Nanobody design against an XRE family antidote protein

The target is a bacterial plasmid maintenance system antidote protein of the XRE family. The site poses a mixed chemical problem: an N-terminal loop rich in methionine and proline lies beside helices that present both polar and hydrophobic side chains. A binder has to cover the nonpolar patches while offering partners to any polar groups it takes out of water.

Target sequence: MLMHNPPHPGTVLREYLRDADVTSFAGKIGVARTTLSRLLHGHTGVSAPMALRLSAALGTSAMLWMNLQVQFDLWQAIQAEKAARKKARAAAPSRVATKKAKPKRSPTYAKAA

Starting nanobody (VHH) sequence: EVQLVESGGGLVQAGGSLRLFCAASGFTVSSYEMSWLRQAPGKRREWVALILRGGFTFYADSVKDRFTISRDNAKNTVSLQMNSLKPEDTAIYFCARSSRGFLFNYVESYKYWGQGTQVTVSS

Structure prediction before any mutation:
Amino acid sequence: MLMHNPPHPGTVLREYLRDADVTSFAGKIGVARTTLSRLLHGHTGVSAPMALRLSAALGTSAMLWMNLQVQFDLWQAIQAEKAARKKARAAAPSRVATKKAKPKRSPTYAKAA
Amino acid sequence: EVQLVESGGGLVQAGGSLRLFCAASGFTVSSYEMSWLRQAPGKRREWVALILRGGFTFYADSVKDRFTISRDNAKNTVSLQMNSLKPEDTAIYFCARSSRGFLFNYVESYKYWGQGTQVTVSS
């Protein structure tokens, strides 16, 4: 089952932190401030070691963070594939103007299990 | 003791709306991840919507822009607003709370469930 348009896990983490000082929280979880800052700004993803640190500090499951990362990555890849297909279709010669329209499918996403 | 009780289900015509409620006792809804799941006749229970402690919401692709999960901390309830209902939305709807090791899209990872409320969408 895919989440629709999930935000980057760093955006979700920012909501869990709310007003907490980034430097203080980085110290609490044992990472460099720059490591945490890059995650919060969406420049890096949540690794398994990071998910364990977040789980311990925030009382969430580690699987929450890993699943958020998987959902974000898959959504981004699907949108990139759709954009590439649209661009390739727009660049194609107009040879089909006189032919029957091909059956069209919905977006390329598979149904969730 | 943790308890969840769903309500607000019923019969509605396609295109209609319903609002489901989940009354929680034995815990504070804002302290846990909360989900709605549903089970259609003869099918497996599937995830529908999730609300995180920080208030972020997530939806299955099949219900995006039609369903809205929300939380009322004063009443200790979670609700699901369902608009533009389709016959495919016919199911028993369950409220569920997170626990250690939960994975939102894996039904067996949920340990705390309500009894469910029936939603029937006629064509």

All structures and binding changes described here come from computational prediction, and none has been measured in the lab. Numbering runs sequentially along each chain, without an antibody numbering scheme.

In the starting model, the binder's framework and CDR2 hold the target's N-terminal loop. CDR2 also covers target V12, E15 and Y16, while CDR3 reaches the region from target S61 to Q71. Each variant is made from, and compared with, the working design, meaning the best design up to that point.

Carrying F56Y in CDR2 with F104R and N105Q in CDR3, the binder is predicted to be greatly impaired relative to the starting design. Originally F56 rests on target P7, T11, V12 and E15, F104 lies against target M3, N67 and Q71, and N105 hydrogen-bonds to target N67. The variant has no reliable pose. Placing a charge beside target M3 may be costly, but the three substitutions cannot be separated.

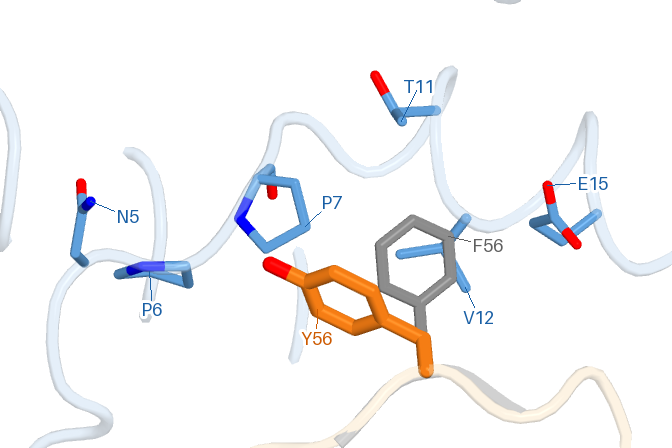
F56Y is shown with the variant laid onto the earlier pose, the old side chain in gray, the new one in orange and target N5, P6, P7, T11, V12 and E15 in blue. Dashes in these pictures mark polar contacts in a single prediction; some don't hold up in repeat predictions, and the text doesn't count them.

Predicted binding strength for the CDR2 variant L52Y, F56G and F58M is lower than for the working design. L52 had touched target Y16, and F58 had spanned target M3, P6, P7 and L68. Two rings are removed, another is added at position 52, and glycine makes the backbone more flexible. Any of these could matter, and the binder's placement is too uncertain to say which.

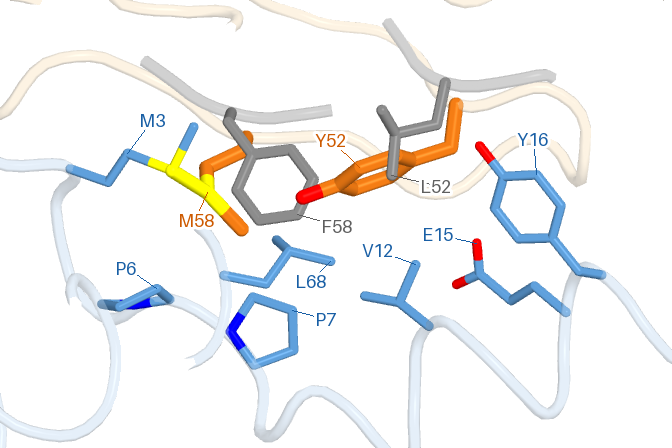
F58M and L52Y are shown with target M3, P6, P7, V12, E15, Y16 and L68.

For modelled binding to the target, F58V and Y59D in CDR2 together with L103I in CDR3 are strongly beneficial. The smaller V58 keeps target M3 and P6 but releases P7 and L68. D59 retains the hydrogen bond to target H4, which joins the two backbones and needs no particular side chain. I103 stays on target M63 and leaves N67.

Elsewhere, binder L52 gains contact with target V12, the backbone of binder R53 gains a hydrogen bond to target Y16, and binder N105 loses its bond to target N67. Less bulk at position 58 may let CDR2 settle against the helix, although this variant alone cannot assign credit. All three substitutions enter the working design.

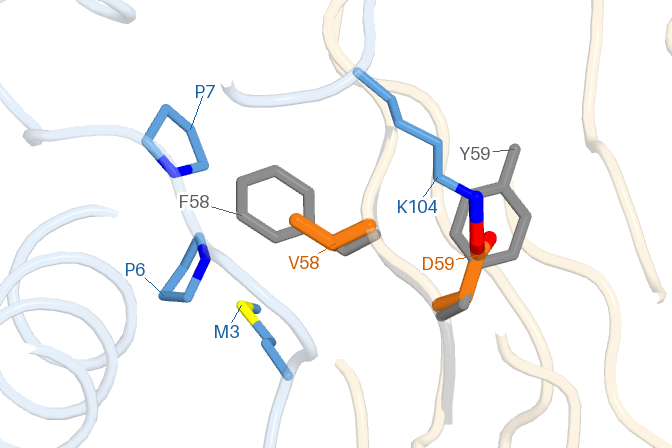
F58V and Y59D are shown near target M3, P6, P7 and K104, with the old binder laid onto the new pose.

The V58F reversion looks like a large step backward in predicted binding. The ring again reaches target P7 and L68 in addition to M3 and P6, but the bond from the binder's R53 backbone to target Y16 disappears. This isolates valine as important in the working design. The larger side chain touches more of the target, yet it plausibly does so at the expense of how the rest of CDR2 sits.

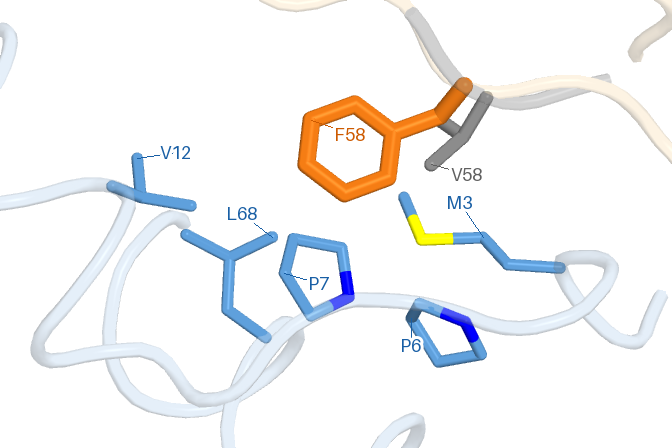
V58F is shown with target M3, P6, P7, V12 and L68.

The binder bearing R53Y, G55A and F56N in CDR2 greatly underperforms the working design in the prediction. R53 had lain against target Y16, bonded to it through its own backbone, and hydrogen-bonded to the backbone of target L58 and G59. Y53 contacts target E15 and Y16 but makes none of those bonds. A55 only grazes target E15, N56 keeps just target V12 of the ring's former partners, and binder L52 leaves target Y16. Arginine's long reach and hydrogen-bond donors suit exposed backbone carbonyls, so its loss is a likely contributor, though it is not tested alone.

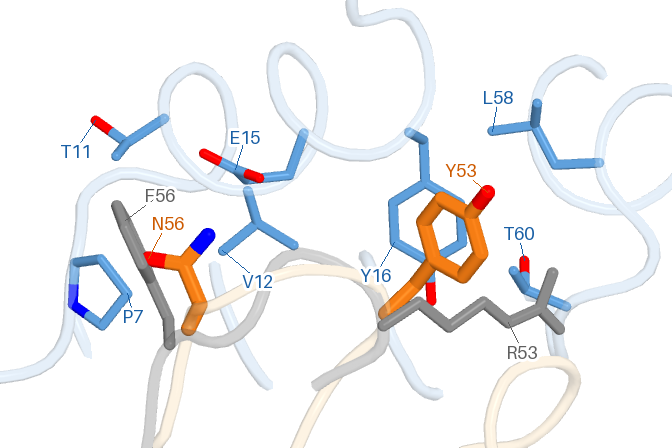
F56N and R53Y are shown with target P7, T11, V12, E15, Y16, L58 and T60.

With E33W in CDR1 and R53Y and G55Y in CDR2, the binder is expected to be severely impaired. E33 had hydrogen-bonded to target Y16 and touched target L64, while G55 had no steady partner. No dependable pose emerges. Adding three large rings while removing two charged hydrogen-bonding groups may both crowd the area around target Y16 and deprive it of polar partners.

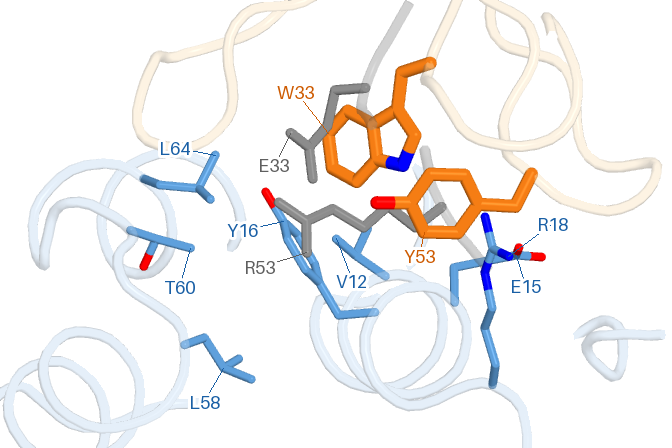
R53Y and E33W are shown with target V12, E15, Y16, R18, L58, T60 and L64.

Computed binding strength for the D59Y, I103L and N105R variant is far lower than for the working design. Two substitutions restore starting residues beside target H4 and M63, and the third puts a long cation where N105 touches target M1. The model cannot place this binder with confidence, so the cost of the reversions cannot be told apart from that of the arginine.

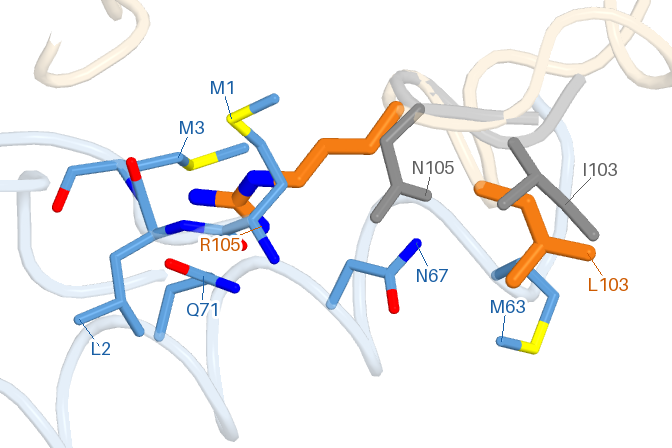
I103L and N105R are shown near target M1, L2, M3, M63, N67 and Q71, with the variant laid onto the earlier pose.

For predicted binding, V107A in CDR3 is strongly detrimental. Neither side chain makes steady contact with the target. Even so, binder R53 loses its backbone bond to target Y16, F56 leaves target V12 and V58 leaves target P6, while N105 gains a hydrogen bond to the backbone of target M1. The valine may support the binding surface from within the nanobody.

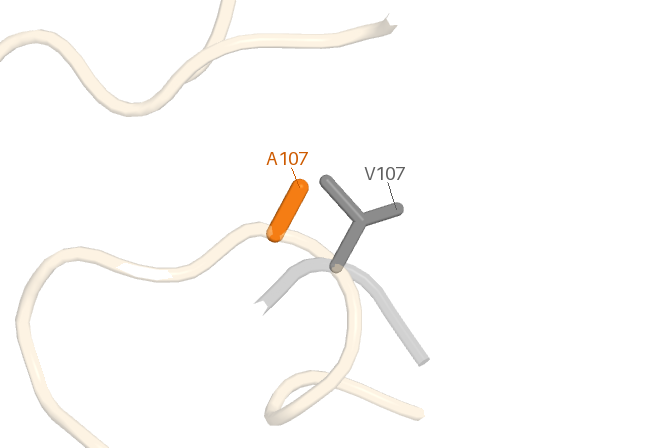
V107A is shown with the old binder laid onto the new pose and no target residue close enough to draw.

The variant combining V58I in CDR2 with R100H and F102L in CDR3 looks like a major setback in the prediction. Beforehand, V58 sits on target M3 and P6, R100 brushes target T60 and S61, and the F102 backbone bonds to target S61. Isoleucine adds only one carbon to valine, but with two other substitutions and no trustworthy pose, its own effect is unknown.

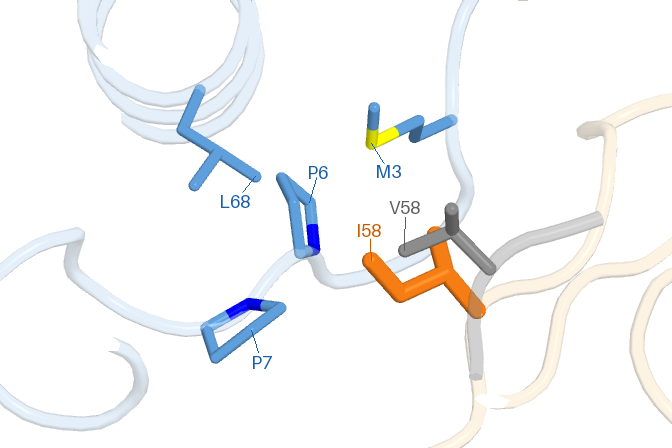
V58I is shown with target M3, P6, P7 and L68.

The binder bearing F104P is predicted to fall far short of the working design. The phenyl ring that lay across target M3, N67 and Q71 is gone, and no well-defined complex remains. Proline offers much less surface and restricts the backbone, so the loss could reflect missing packing, a distorted CDR3 or both.

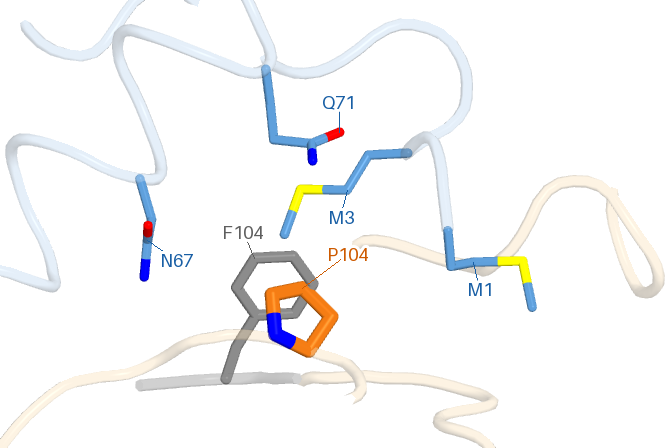
F104P is shown with target M1, M3, N67 and Q71.

Carrying G54E in CDR2, the binder is greatly weakened in modelled binding. G54 only skims target E15 and Y16, and the glutamate variant has no settled pose. A carboxylate here may be repelled by target E15, or the loop may need a backbone shape that glycine adopts more easily than other residues.

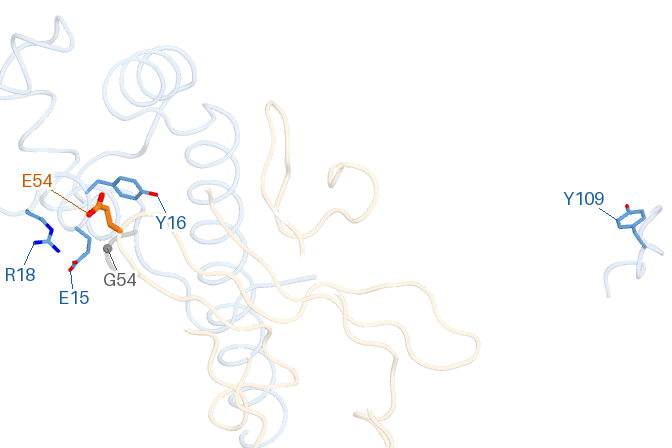
G54E is shown with target E15, Y16, R18 and Y109.

Expected binding strength for the N105M variant is far below that of the working design. N105 rests against target M1, and its replacement leaves the binder's position uncertain. Pairing two methionines is chemically reasonable, but the result suggests that this part of CDR3 is better served by a short polar side chain.

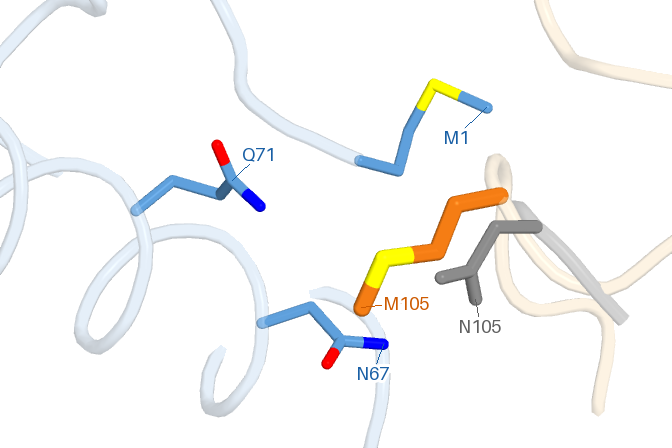
N105M is shown with target M1, N67 and Q71.

For computed binding, V58M is highly detrimental. Methionine keeps target M3 but trades P6 for P7 and L68, and the pose shifts. Binder I103 picks up target N67, while E33 loses target L64 and R53 loses its bond to the backbone of target L58. As with phenylalanine, a longer reach from position 58 seems to disturb the contacts of binder R53.

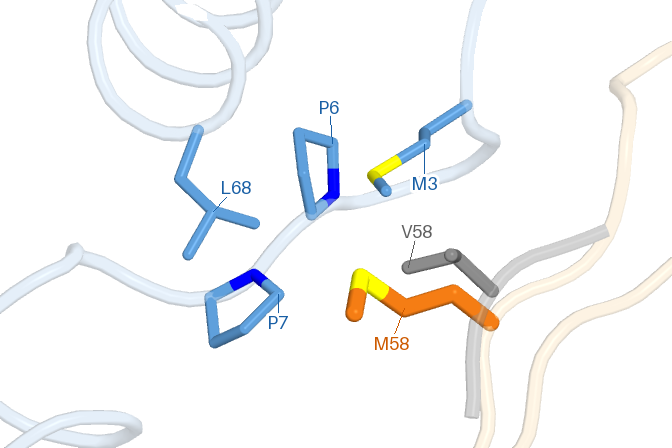
V58M is shown with target M3, P6, P7 and L68.

The T57L substitution in CDR2 looks like a large step backward in the model. Neither residue has a steady target contact, and the only noted change is that neighboring V58 loses target P6. The β-branched threonine may help hold the strand in shape, but the contacts do not explain a loss this large.

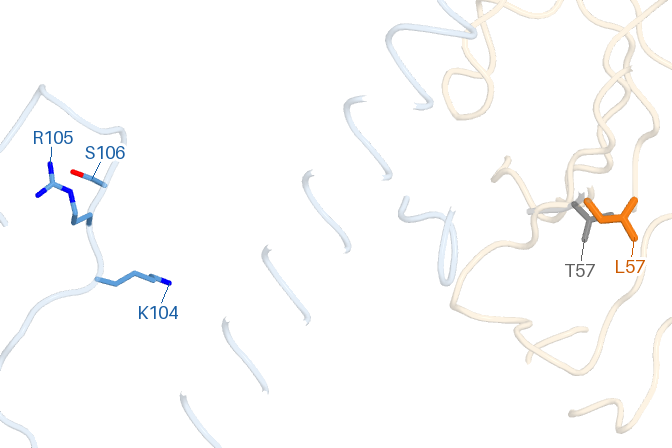
T57L is shown with target K104, R105 and S106.

The binder bearing F56S outperforms the working design in predicted binding. The ring had lain over target T11, V12 and E15, whereas serine forms a hydrogen bond to target E15. A small hydroxyl probably suits that carboxylate better than a phenyl ring, which shields the charge from water without offering a hydrogen bond. F56S is carried forward, joining F58V, Y59D and L103I.

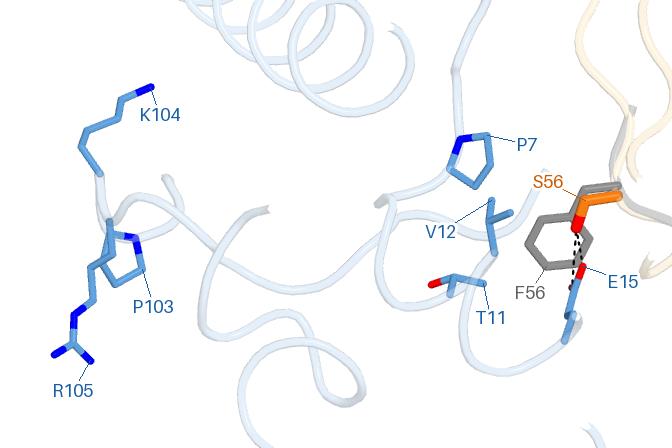
F56S is shown with target P7, T11, V12, E15, P103, K104 and R105.

With N105F, the binder is predicted to be greatly impaired relative to the updated working design. Phenylalanine touches target M1 just as asparagine does, so the extra bulk finds no new partner. Meanwhile, binder R100 loses the contact it now makes with target G59. The ring may displace other parts of CDR3, which would fit the poor result for methionine here.

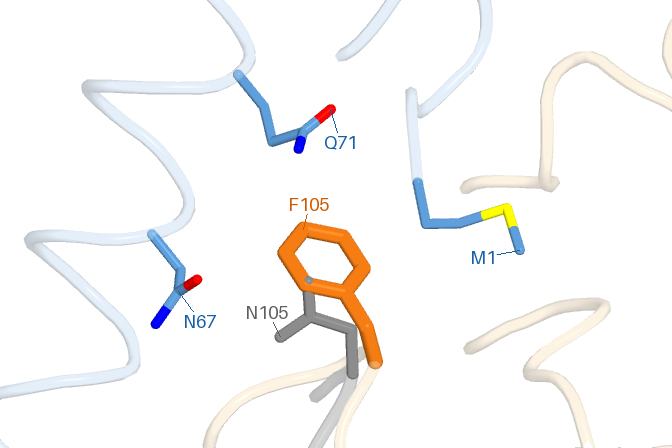
N105F is shown with target M1, N67 and Q71.

Modelled binding strength for the R100Y variant is much lower than for the working design. R100 lies against target G59 and hydrogen-bonds to the backbone of target T60. Tyrosine makes only glancing contact with target S61, and the bond from the binder's F102 backbone to that serine is lost too. A rigid ring apparently cannot follow the path that flexible arginine takes to this loop.

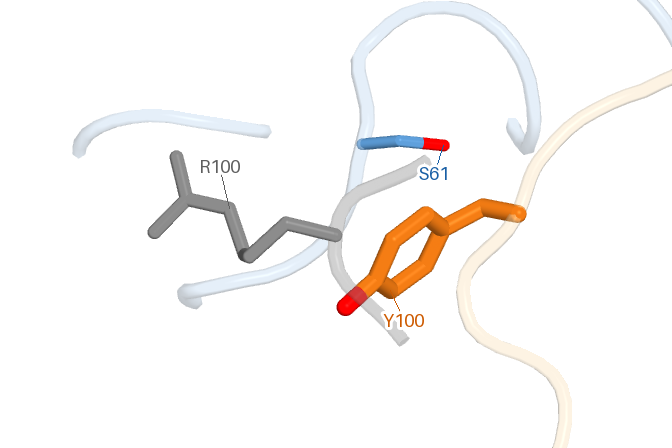
R100Y is shown near target S61, with the old binder laid onto the new pose.

For predicted binding, the combination of V58L, D59N and F102S is strongly detrimental. L58 keeps target M3 and P6 and adds P7, and N59 preserves the backbone pairing with target H4. S102 loses the backbone bond to target S61 and merely brushes target S61 and M63. Binder D61 gains target L2 and I103 gains target N67, but F104 leaves target M3. Extra length at position 58 and a loosened CDR3 are both plausible causes.

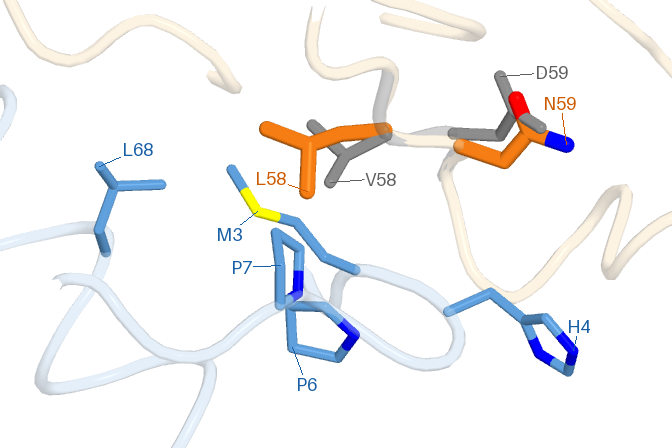
V58L and D59N are shown with target M3, H4, P6, P7 and L68.

The R100V variant looks like a substantial loss in computed binding. Valine bonds to target S61 through its backbone but gives up arginine's contacts with target G59 and T60. Binder R53 also loses its bond to the backbone of target G59, and I103 leaves target M63. Together with the tyrosine result, this suggests that position 100 needs both length and a hydrogen-bond donor.

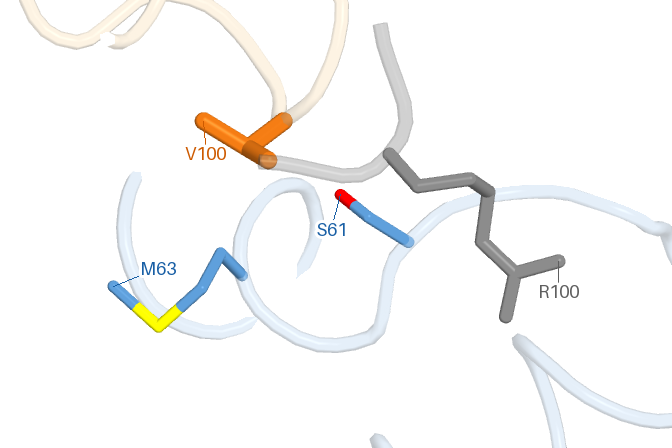
R100V is shown near target S61 and M63, with the old binder laid onto the new pose.

The best design overall carries F56S, F58V, Y59D and L103I. It is predicted to bind far better than the starting nanobody, and its interface is modelled with confidence.

Final sequence: EVQLVESGGGLVQAGGSLRLFCAASGFTVSSYEMSWLRQAPGKRREWVALILRGGSTVDADSVKDRFTISRDNAKNTVSLQMNSLKPEDTAIYFCARSSRGFIFNYVESYKYWGQGTQVTVSS

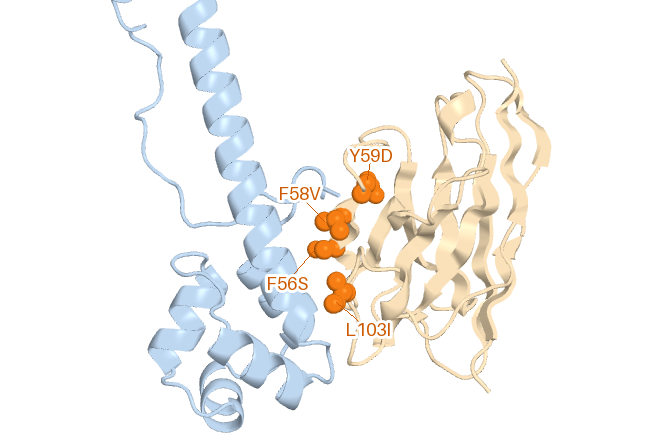
The final complex is shown with the target in pale blue, the binder in pale orange and the side chains that differ from the start as orange spheres.

At the target's N-terminal loop, the predictions favor compact packing and backbone pairing. Binder position 58 does best with valine against target M3 and P6, and single substitutions that extend to target P7 and L68 fare much worse. Binder D59 and D61 pair with the backbone of target H4 and L2, while framework E46, W47 and K64 cover target M1, M3 and H4 between them. Those framework residues are untested, and the separate contributions of binder D59 and I103 remain unknown.

Across the rest of the site, the predictions favor well-placed polar groups: a small hydroxyl at binder position 56 for target E15, and arginine at position 100 for the backbone of target T60. Binder R53, which bonds to the backbone of target L58 and G59, and E33, which bonds to target Y16, also appear worth keeping, though the evidence comes from combined substitutions. In CDR3, the favored arrangement keeps the F102 backbone on target S61, the F104 ring across target M3, N67 and Q71, and a short polar N105 beside target M1. The predictions disfavor long side chains at binder position 58, large hydrophobic ones at 105, proline at 104 and glutamate at 54. They also favor retaining binder T57 and V107, where substitutions are costly even without steady target contact.